The target is a protein annotated as Group-specific protein. Its site combines an acidic surface, a group of strands bearing nonpolar side chains, and a C-terminal tyrosine.

Target sequence: MDMKVFKMNDIDWVCAETEEQAKEYYKEECGIDDEDLNEYFEGEVSLQETMHINVDDLPYEEQQQCQTMMHRGGELVVLRSFEWAIKQNNITKPCVIASTEY

The starting design is a 93-residue minibinder that meets this site with two helices and a C-terminal loop.

Starting sequence: MTKKEYKKLKAKFYFLVMERLMLRMQGDFKNANKVRAEKEAIKEQLRPYSLANKKESIKRRKKNRGPPKNEEDLEDFLDDDYDMTYYVKKKKQ

This is the structural model for those sequences.
């Protein structure tokens, strides 16, 4: 199963198998119509691009090995690739994998 | 909830984030975990408001990008958010 990541806008990234699947999921989940979706949709991004992961969500062994932790909004975070996050969280269904909002 | 109520709740959220960090630094993991639970509960209260305003947030953020020489440079000097921080969404279980 080949999950991909799509940047839907400047706020949310959706993990899904195809662009069409990501768009349908996002419209249903976030209530965005086709016009707004297509206006802001930026497309597929590399799975090697990184995202912030809360240190508390790392496997315990990795928490002890963190040399660099960044403070973001009061959270301790590290950078990990989208590919890492997909595997670590066993993501097999469409979801918002990353967001700059709650 | 109103915008004023949202801002007040959001301020409490960030206060709890800082309190949790301080407790962890002191080695008080029991109280740190208690604060984390409260923080997460508040985050759940904030989410419906953020979702209801998603369309407006998308529009506002796109307009604020403008044609910069470098988008990261636009926000780099004032805040550490220029990396467009990403969080793993753990709500869909």
């Amino acid at each position: 199963m080949d999950m991909k990541v799509f940047k839907m806008n400047d706020i949310d990234w959706v993990c899904a198998e195809t662009e069409e699947q990501a768009k349908e999921y996002y419209k249903e989940e976030c209530g965005i119509d086709d016009e707004d979706l297509n206006e802001y949709f930026e497309g597929e991004v590399s799975l090697q691009e990184t995202m912030h992961i809360n240190v508390d969500d790392l496997p315990y062994e990795e928490q002890q090995q963190c040399q660099t932790m960044m403070h973001r909004g009061g959270e301790l975070v590290v950078l990990r690739s989208f590919e890492w996050a997909i595997k670590q969280n066993n993501i097999t269904k469409p979801c918002v994998i990353a967001s700059t909002e709650y | 909830m109103t915008k004023k109520e949202y801002k007040k709740l959001k301020a409490k959220f960030y206060f709890l984030v800082m309190e949790r960090l301080m407790l962890r630094m002191q080695g008080d993991f029991k109280n740190a975990n208690k604060v984390r639970a409260e923080k997460e509960a508040i985050k759940e209260q904030l989410r419906p408001y953020s979702l209801a305003n998603k369309k407006e947030s998308i529009k506002r953020r796109k307009k604020n990008r403008g044609p910069p020489k470098n988008e990261e440079d636009l926000e780099d000097f004032l805040d550490d958010d220029y990396d467009m921080t990403y969080y793993v969404k753990k709500k869909k279980q």

All structures here are computed models, and every effect on binding is predicted from them, not measured. Each round modifies the best design so far, the incumbent.

Round 1 changes valine 88 to leucine in the binder's loop, and predicted binding is unchanged. Valine rests against target Met51 and Ile53, whereas leucine lies against Cys95 and Ile97. One nonpolar contact seems to replace another of similar worth, and the starting design stays.

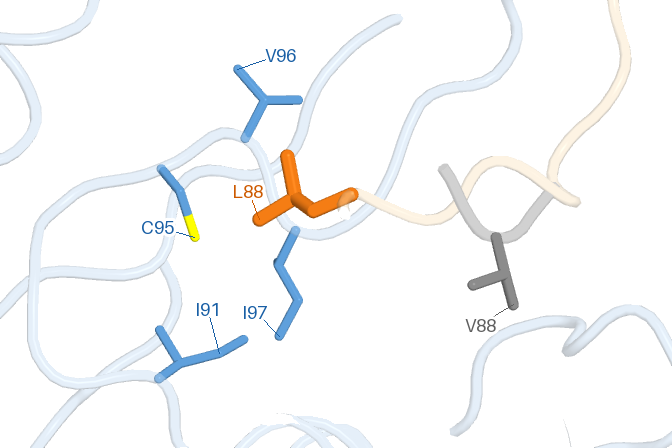
Valine 88 to leucine near target Cys95 and Ile97, with the old binder overlaid on the new pose, the old side chain gray, the new orange and target residues blue. Here and below, any dashes link polar atoms that lie close in one sampled model; some don't hold up in repeat predictions, and the text doesn't count them.

Round 2 combines leucine 51 to proline with tyrosine 86 to glutamate, and the pair is predicted to be deleterious. Leu51, in the binder's second helix, had touched target Cys30, and Tyr86, in its loop, target Trp13. The variant cannot be placed reliably and is dropped. Proline may disrupt the helix, but neither substitution is isolated.

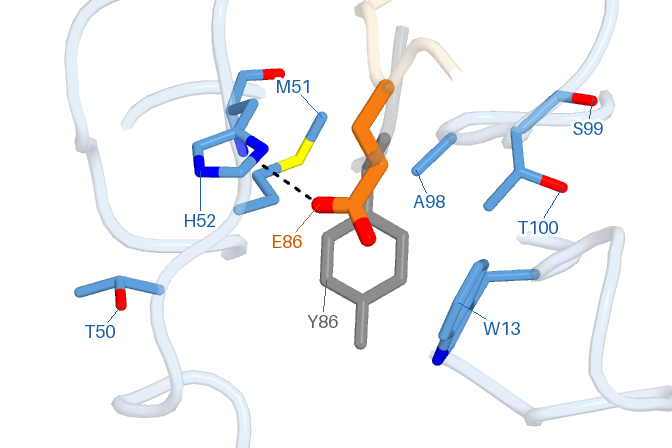
Tyrosine 86 to glutamate, with target Trp13, Met51 and His52.

In round 3, arginine 61 to lysine is predicted to be neutral. Lysine keeps this second-helix position against target Asp10 and Ile11 but loses the hydrogen bonds to Thr100 and the Asp10 backbone. Those bonds appear dispensable here, though without a gain arginine remains.

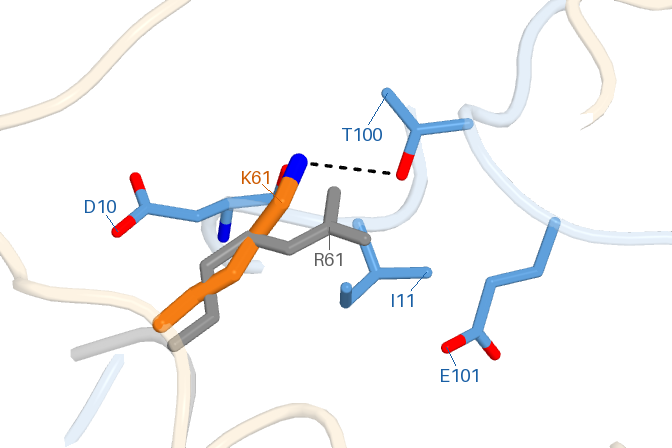
Arginine 61 to lysine beside target Asp10, Ile11 and Thr100.

Round 4 changes lysine 89 to phenylalanine and lysine 91 to histidine, and predicted binding is improved. Binder Lys89 had lain against target Val96 and Tyr102. The phenylalanine instead sits among target Met51, Ile53, Ala85, Asn89 and Ile97 and pairs its backbone with that of His52. The histidine reaches target Asn89, Ile91 and Cys95, where lysine had no lasting partner.

The loop also shifts, bringing binder Tyr87 into backbone pairing with target His52. Covering a largely nonpolar patch with an aromatic ring plausibly helps, but the credit belongs to the pair, and both enter the incumbent.

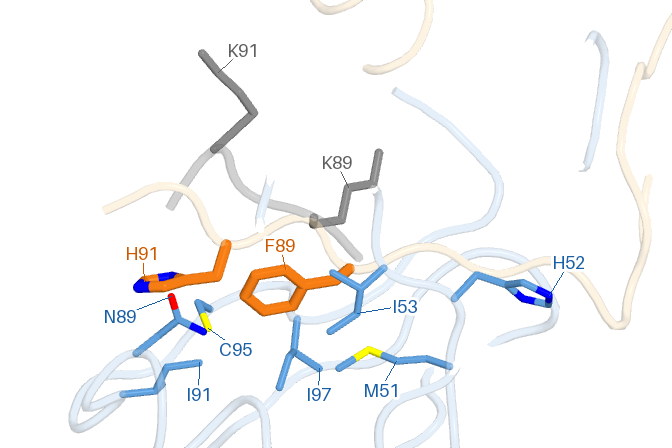
Lysine 89 to phenylalanine and lysine 91 to histidine near target Met51, Ile53, Ile91 and Ile97, with the old binder overlaid on the new pose.

Lysine 62 to alanine, in round 5, leaves predicted binding unchanged. Either residue touches target Tyr40 from the second helix, suggesting that lysine's length and charge add little in this design. Alanine is not adopted.

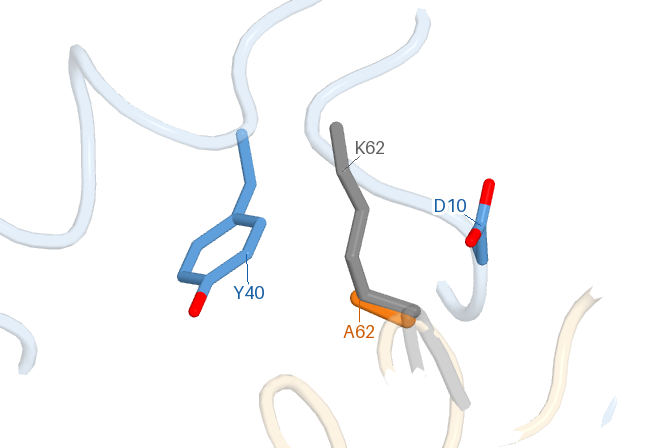
Lysine 62 to alanine beside target Asp10 and Tyr40.

Round 6 changes tyrosine 87 to asparagine, and predicted binding is reduced. The tyrosine lies against target Trp13, Met51 and Phe82 and hydrogen-bonds to Glu49 and the His52 backbone. Asparagine touches only Met51 and Ile53. A small amide probably cannot replace the ring's broad surface and distant hydroxyl, so tyrosine is retained.

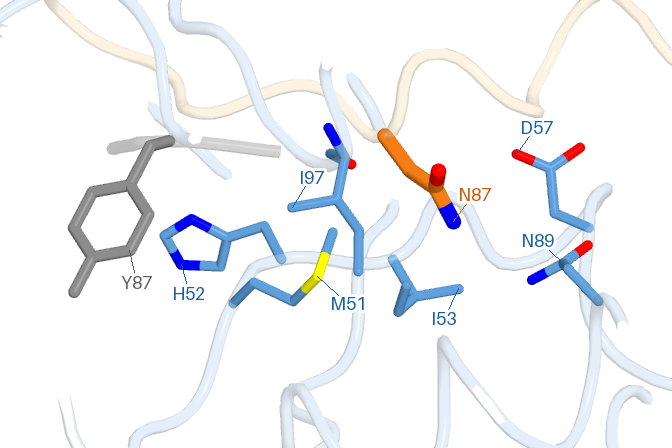
Tyrosine 87 to asparagine near target Met51 and Ile53, with the old binder overlaid on the new pose.

In round 7, leucine 51 to phenylalanine is predicted to be strongly deleterious. Leucine contacts target Cys30, while the variant has no dependable bound arrangement to inspect. The ring may be too bulky for this spot, although no contacts confirm that. The incumbent stands.

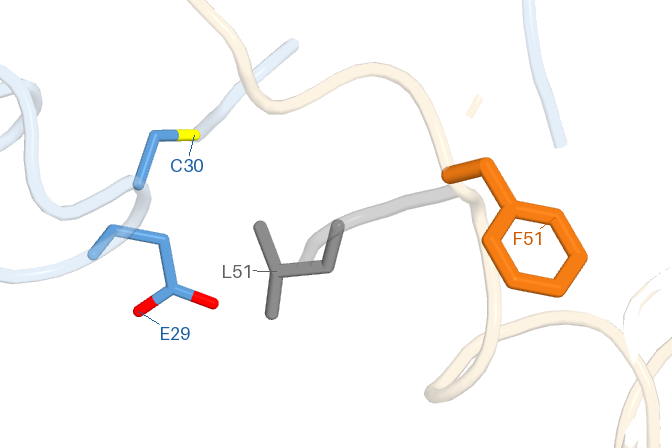
Leucine 51 to phenylalanine near target Glu29 and Cys30, with the variant overlaid on the earlier pose.

Round 8 tests tyrosine 86 to aspartate, which is predicted to be neutral. In the shifted loop, the tyrosine leans on target His52 and Arg72. Aspartate still touches His52, and its backbone hydrogen-bonds to Arg72. The ring seems optional here, but the substitution is not kept.

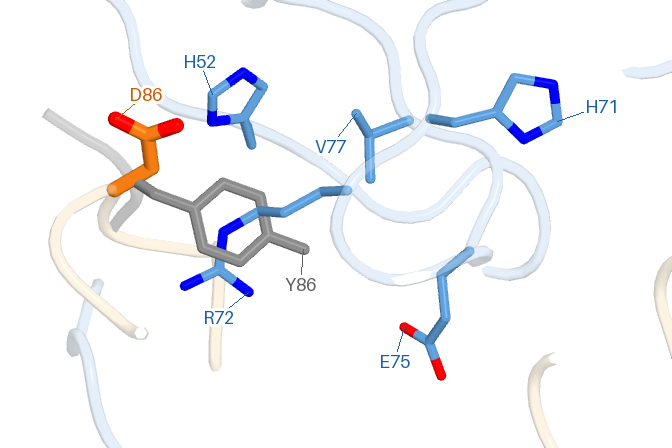
Tyrosine 86 to aspartate beside target His52 and Arg72.

Round 9 pairs leucine 46 to phenylalanine with lysine 55 to tyrosine, and predicted binding is greatly reduced. In the incumbent's second helix, Leu46 has no persistent target contact and Lys55 forms a salt bridge with target Asp33. No trustworthy placement emerges for the variant, which is discarded. Lost charge pairing or added bulk could be responsible, and the effects cannot be separated.

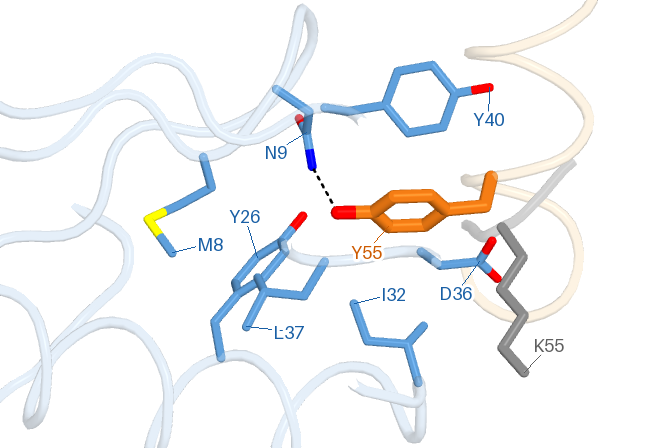
Lysine 55 to tyrosine among target Ile32, Asp36 and Tyr40.

With tyrosine 86 to proline in round 10, predicted binding is reduced. Proline leaves the tyrosine's place by target Arg72 for Trp13, Met51 and Phe82, the surface binder Tyr87 had occupied. Binder Tyr87 loses its backbone pairing with target His52, and binder Phe89 loses target Ile97. Since aspartate is tolerated, the likely cost is a displaced loop more than a missing ring. The incumbent holds.

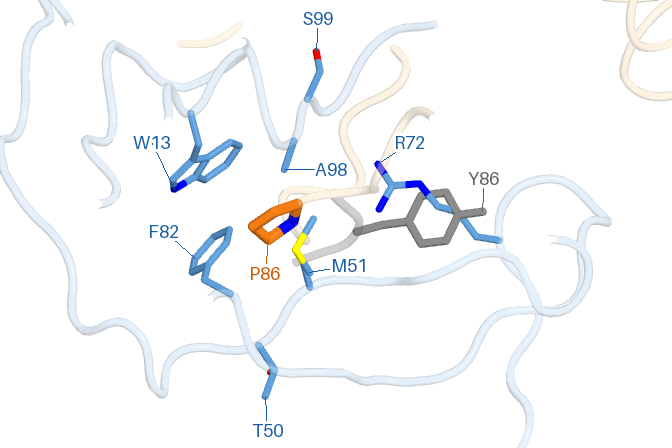
Tyrosine 86 to proline near target Trp13, Met51 and Phe82, with the old binder overlaid on the new pose.

Round 11 changes valine 17 to glycine in the first helix and is predicted to be beneficial. Valine presses against target Gly74 and Glu75, whereas glycine only grazes His71 and Gly74. Binder Phe13 now reaches target Gly74 and Glu75, and binder Lys10 reaches target Tyr102. Although glycine usually weakens helices, removing the branched side chain may let its neighbors settle closer. This variant becomes the incumbent.

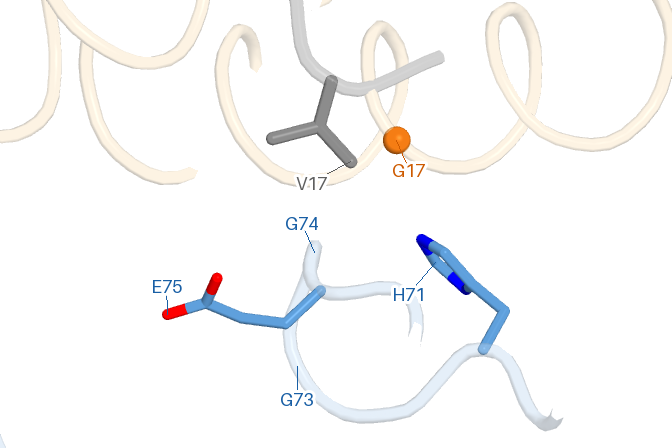
Valine 17 to glycine facing target His71, Gly74 and Glu75.

In round 12, lysine 54 to arginine improves predicted binding. Lysine forms salt bridges with target Asp12 and Glu101. Arginine keeps the Asp12 bridge and lies along Ile11 and Glu101, while that glutamate gains a salt bridge with binder Arg61 and a hydrogen bond with binder Ser50. Some neighboring contacts lapse, but the broad guanidinium group appears to add packing while preserving charge. Arginine is carried forward.

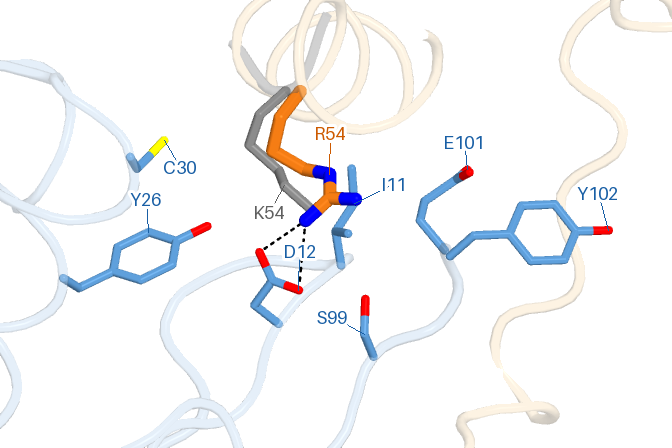
Lysine 54 to arginine among target Ile11, Asp12 and Glu101.

Round 13 combines lysine 62 to arginine with aspartate 83 to asparagine, and predicted binding is unchanged. Arginine retains lysine's contacts with target Tyr40 and Glu42, adding a salt bridge to Asp10 and hydrogen bonds to the Glu39 and Tyr40 backbones. In the loop, asparagine forfeits aspartate's salt bridge with target Arg72. A gain and a loss may cancel, and the pair is set aside.

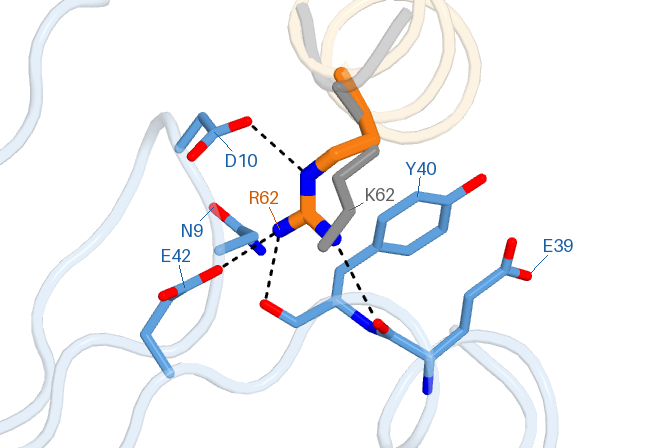
Lysine 62 to arginine near target Asp10, Tyr40 and Glu42.

Lysine 10 to glycine, in round 14, is predicted to be deleterious. Lysine rests against target Tyr102, which glycine scarcely reaches. Binder Arg47 also loses that tyrosine, and binder Asp83 loses its bridge to target Arg72. Lost packing and a more flexible first helix could both contribute, and lysine stays.

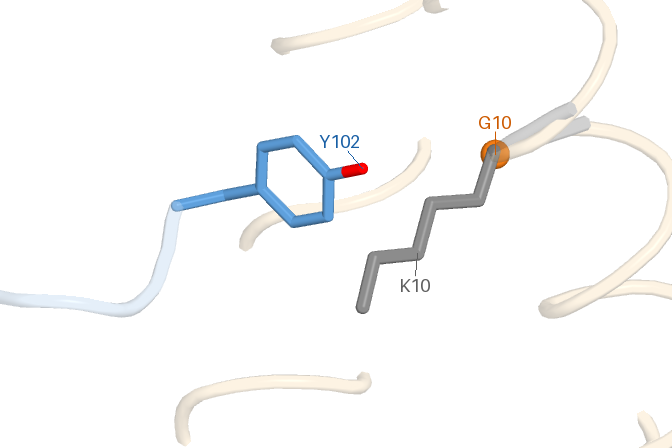
Lysine 10 to glycine beside target Tyr102.

Round 15 makes lysine 62 to arginine alone, and predicted binding is improved. Arginine again keeps target Tyr40 and Glu42 while adding the Asp10 salt bridge and bonds to the Glu39 and Tyr40 backbones. Its guanidinium can engage several acceptors at once, which may explain why it surpasses lysine when lysine had only matched alanine. The result implies that asparagine 83 offset this gain in round 13. Arg62 joins the incumbent.

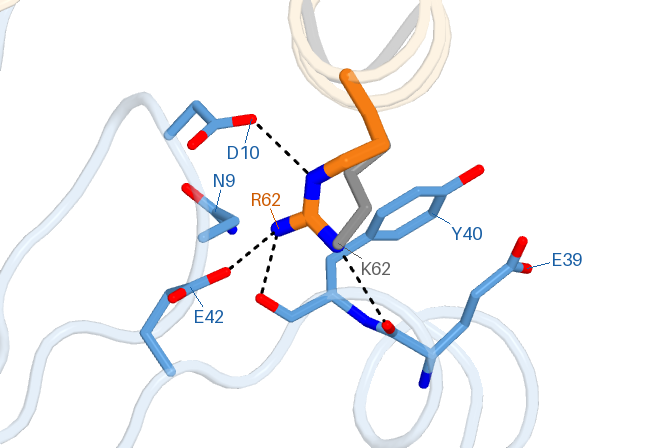
Lysine 62 to arginine with target Asp10, Glu39, Tyr40 and Glu42.

Round 16 changes arginine 54 to asparagine, and predicted binding is sharply reduced. The short, neutral side chain loses target Asp12 and Ile11 and merely brushes Glu101. Binder Lys10, Phe13 and Lys43 also part from target Tyr102, suggesting that a long cationic residue here helps seat both helices. Arginine is retained.

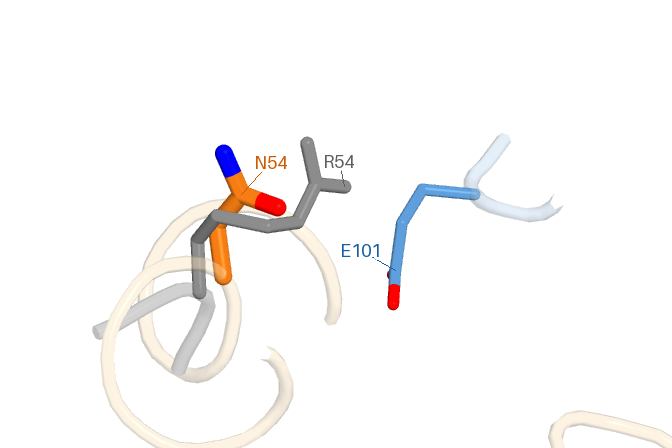
Arginine 54 to asparagine near target Glu101, with the old binder overlaid on the new pose.

The best design of the series is the round 15 variant, whose predicted binding is greatly improved over the start. It carries Gly17, Arg54, Arg62, Phe89 and His91, and its interface is modelled with confidence.

Final sequence: MTKKEYKKLKAKFYFLGMERLMLRMQGDFKNANKVRAEKEAIKEQLRPYSLANRKESIKRRRKNRGPPKNEEDLEDFLDDDYDMTYYVFKHKQ

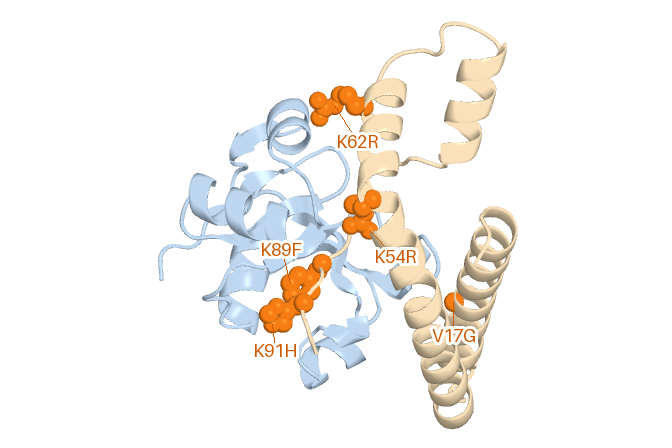
The whole final complex, with the target pale blue, the binder pale orange and side chains that differ from the start as orange spheres.

Against this target, the predictions favor long, positive side chains on the binder's second helix: Arg54 facing target Asp12, and Arg62 facing target Asp10 and Glu42. In the loop they favor aromatic rings, with Tyr87 on target Trp13 and Met51, and Phe89, tested only alongside His91, on target Ile53 and Ile97. An acidic residue at binder position 83 appears to suit target Arg72. On the first helix, they prefer glycine to valine at position 17, opposite target Gly74, and a lysine at position 10 that reaches target Tyr102.

Binder positions 61 and 88 tolerate the conservative substitutions tried, and position 86 accepts aspartate. The predictions disfavor cutting back the side chains at binder positions 10, 54 and 87, placing proline at 86 or phenylalanine at 51, and introducing aromatic residues at 46 and 55 together.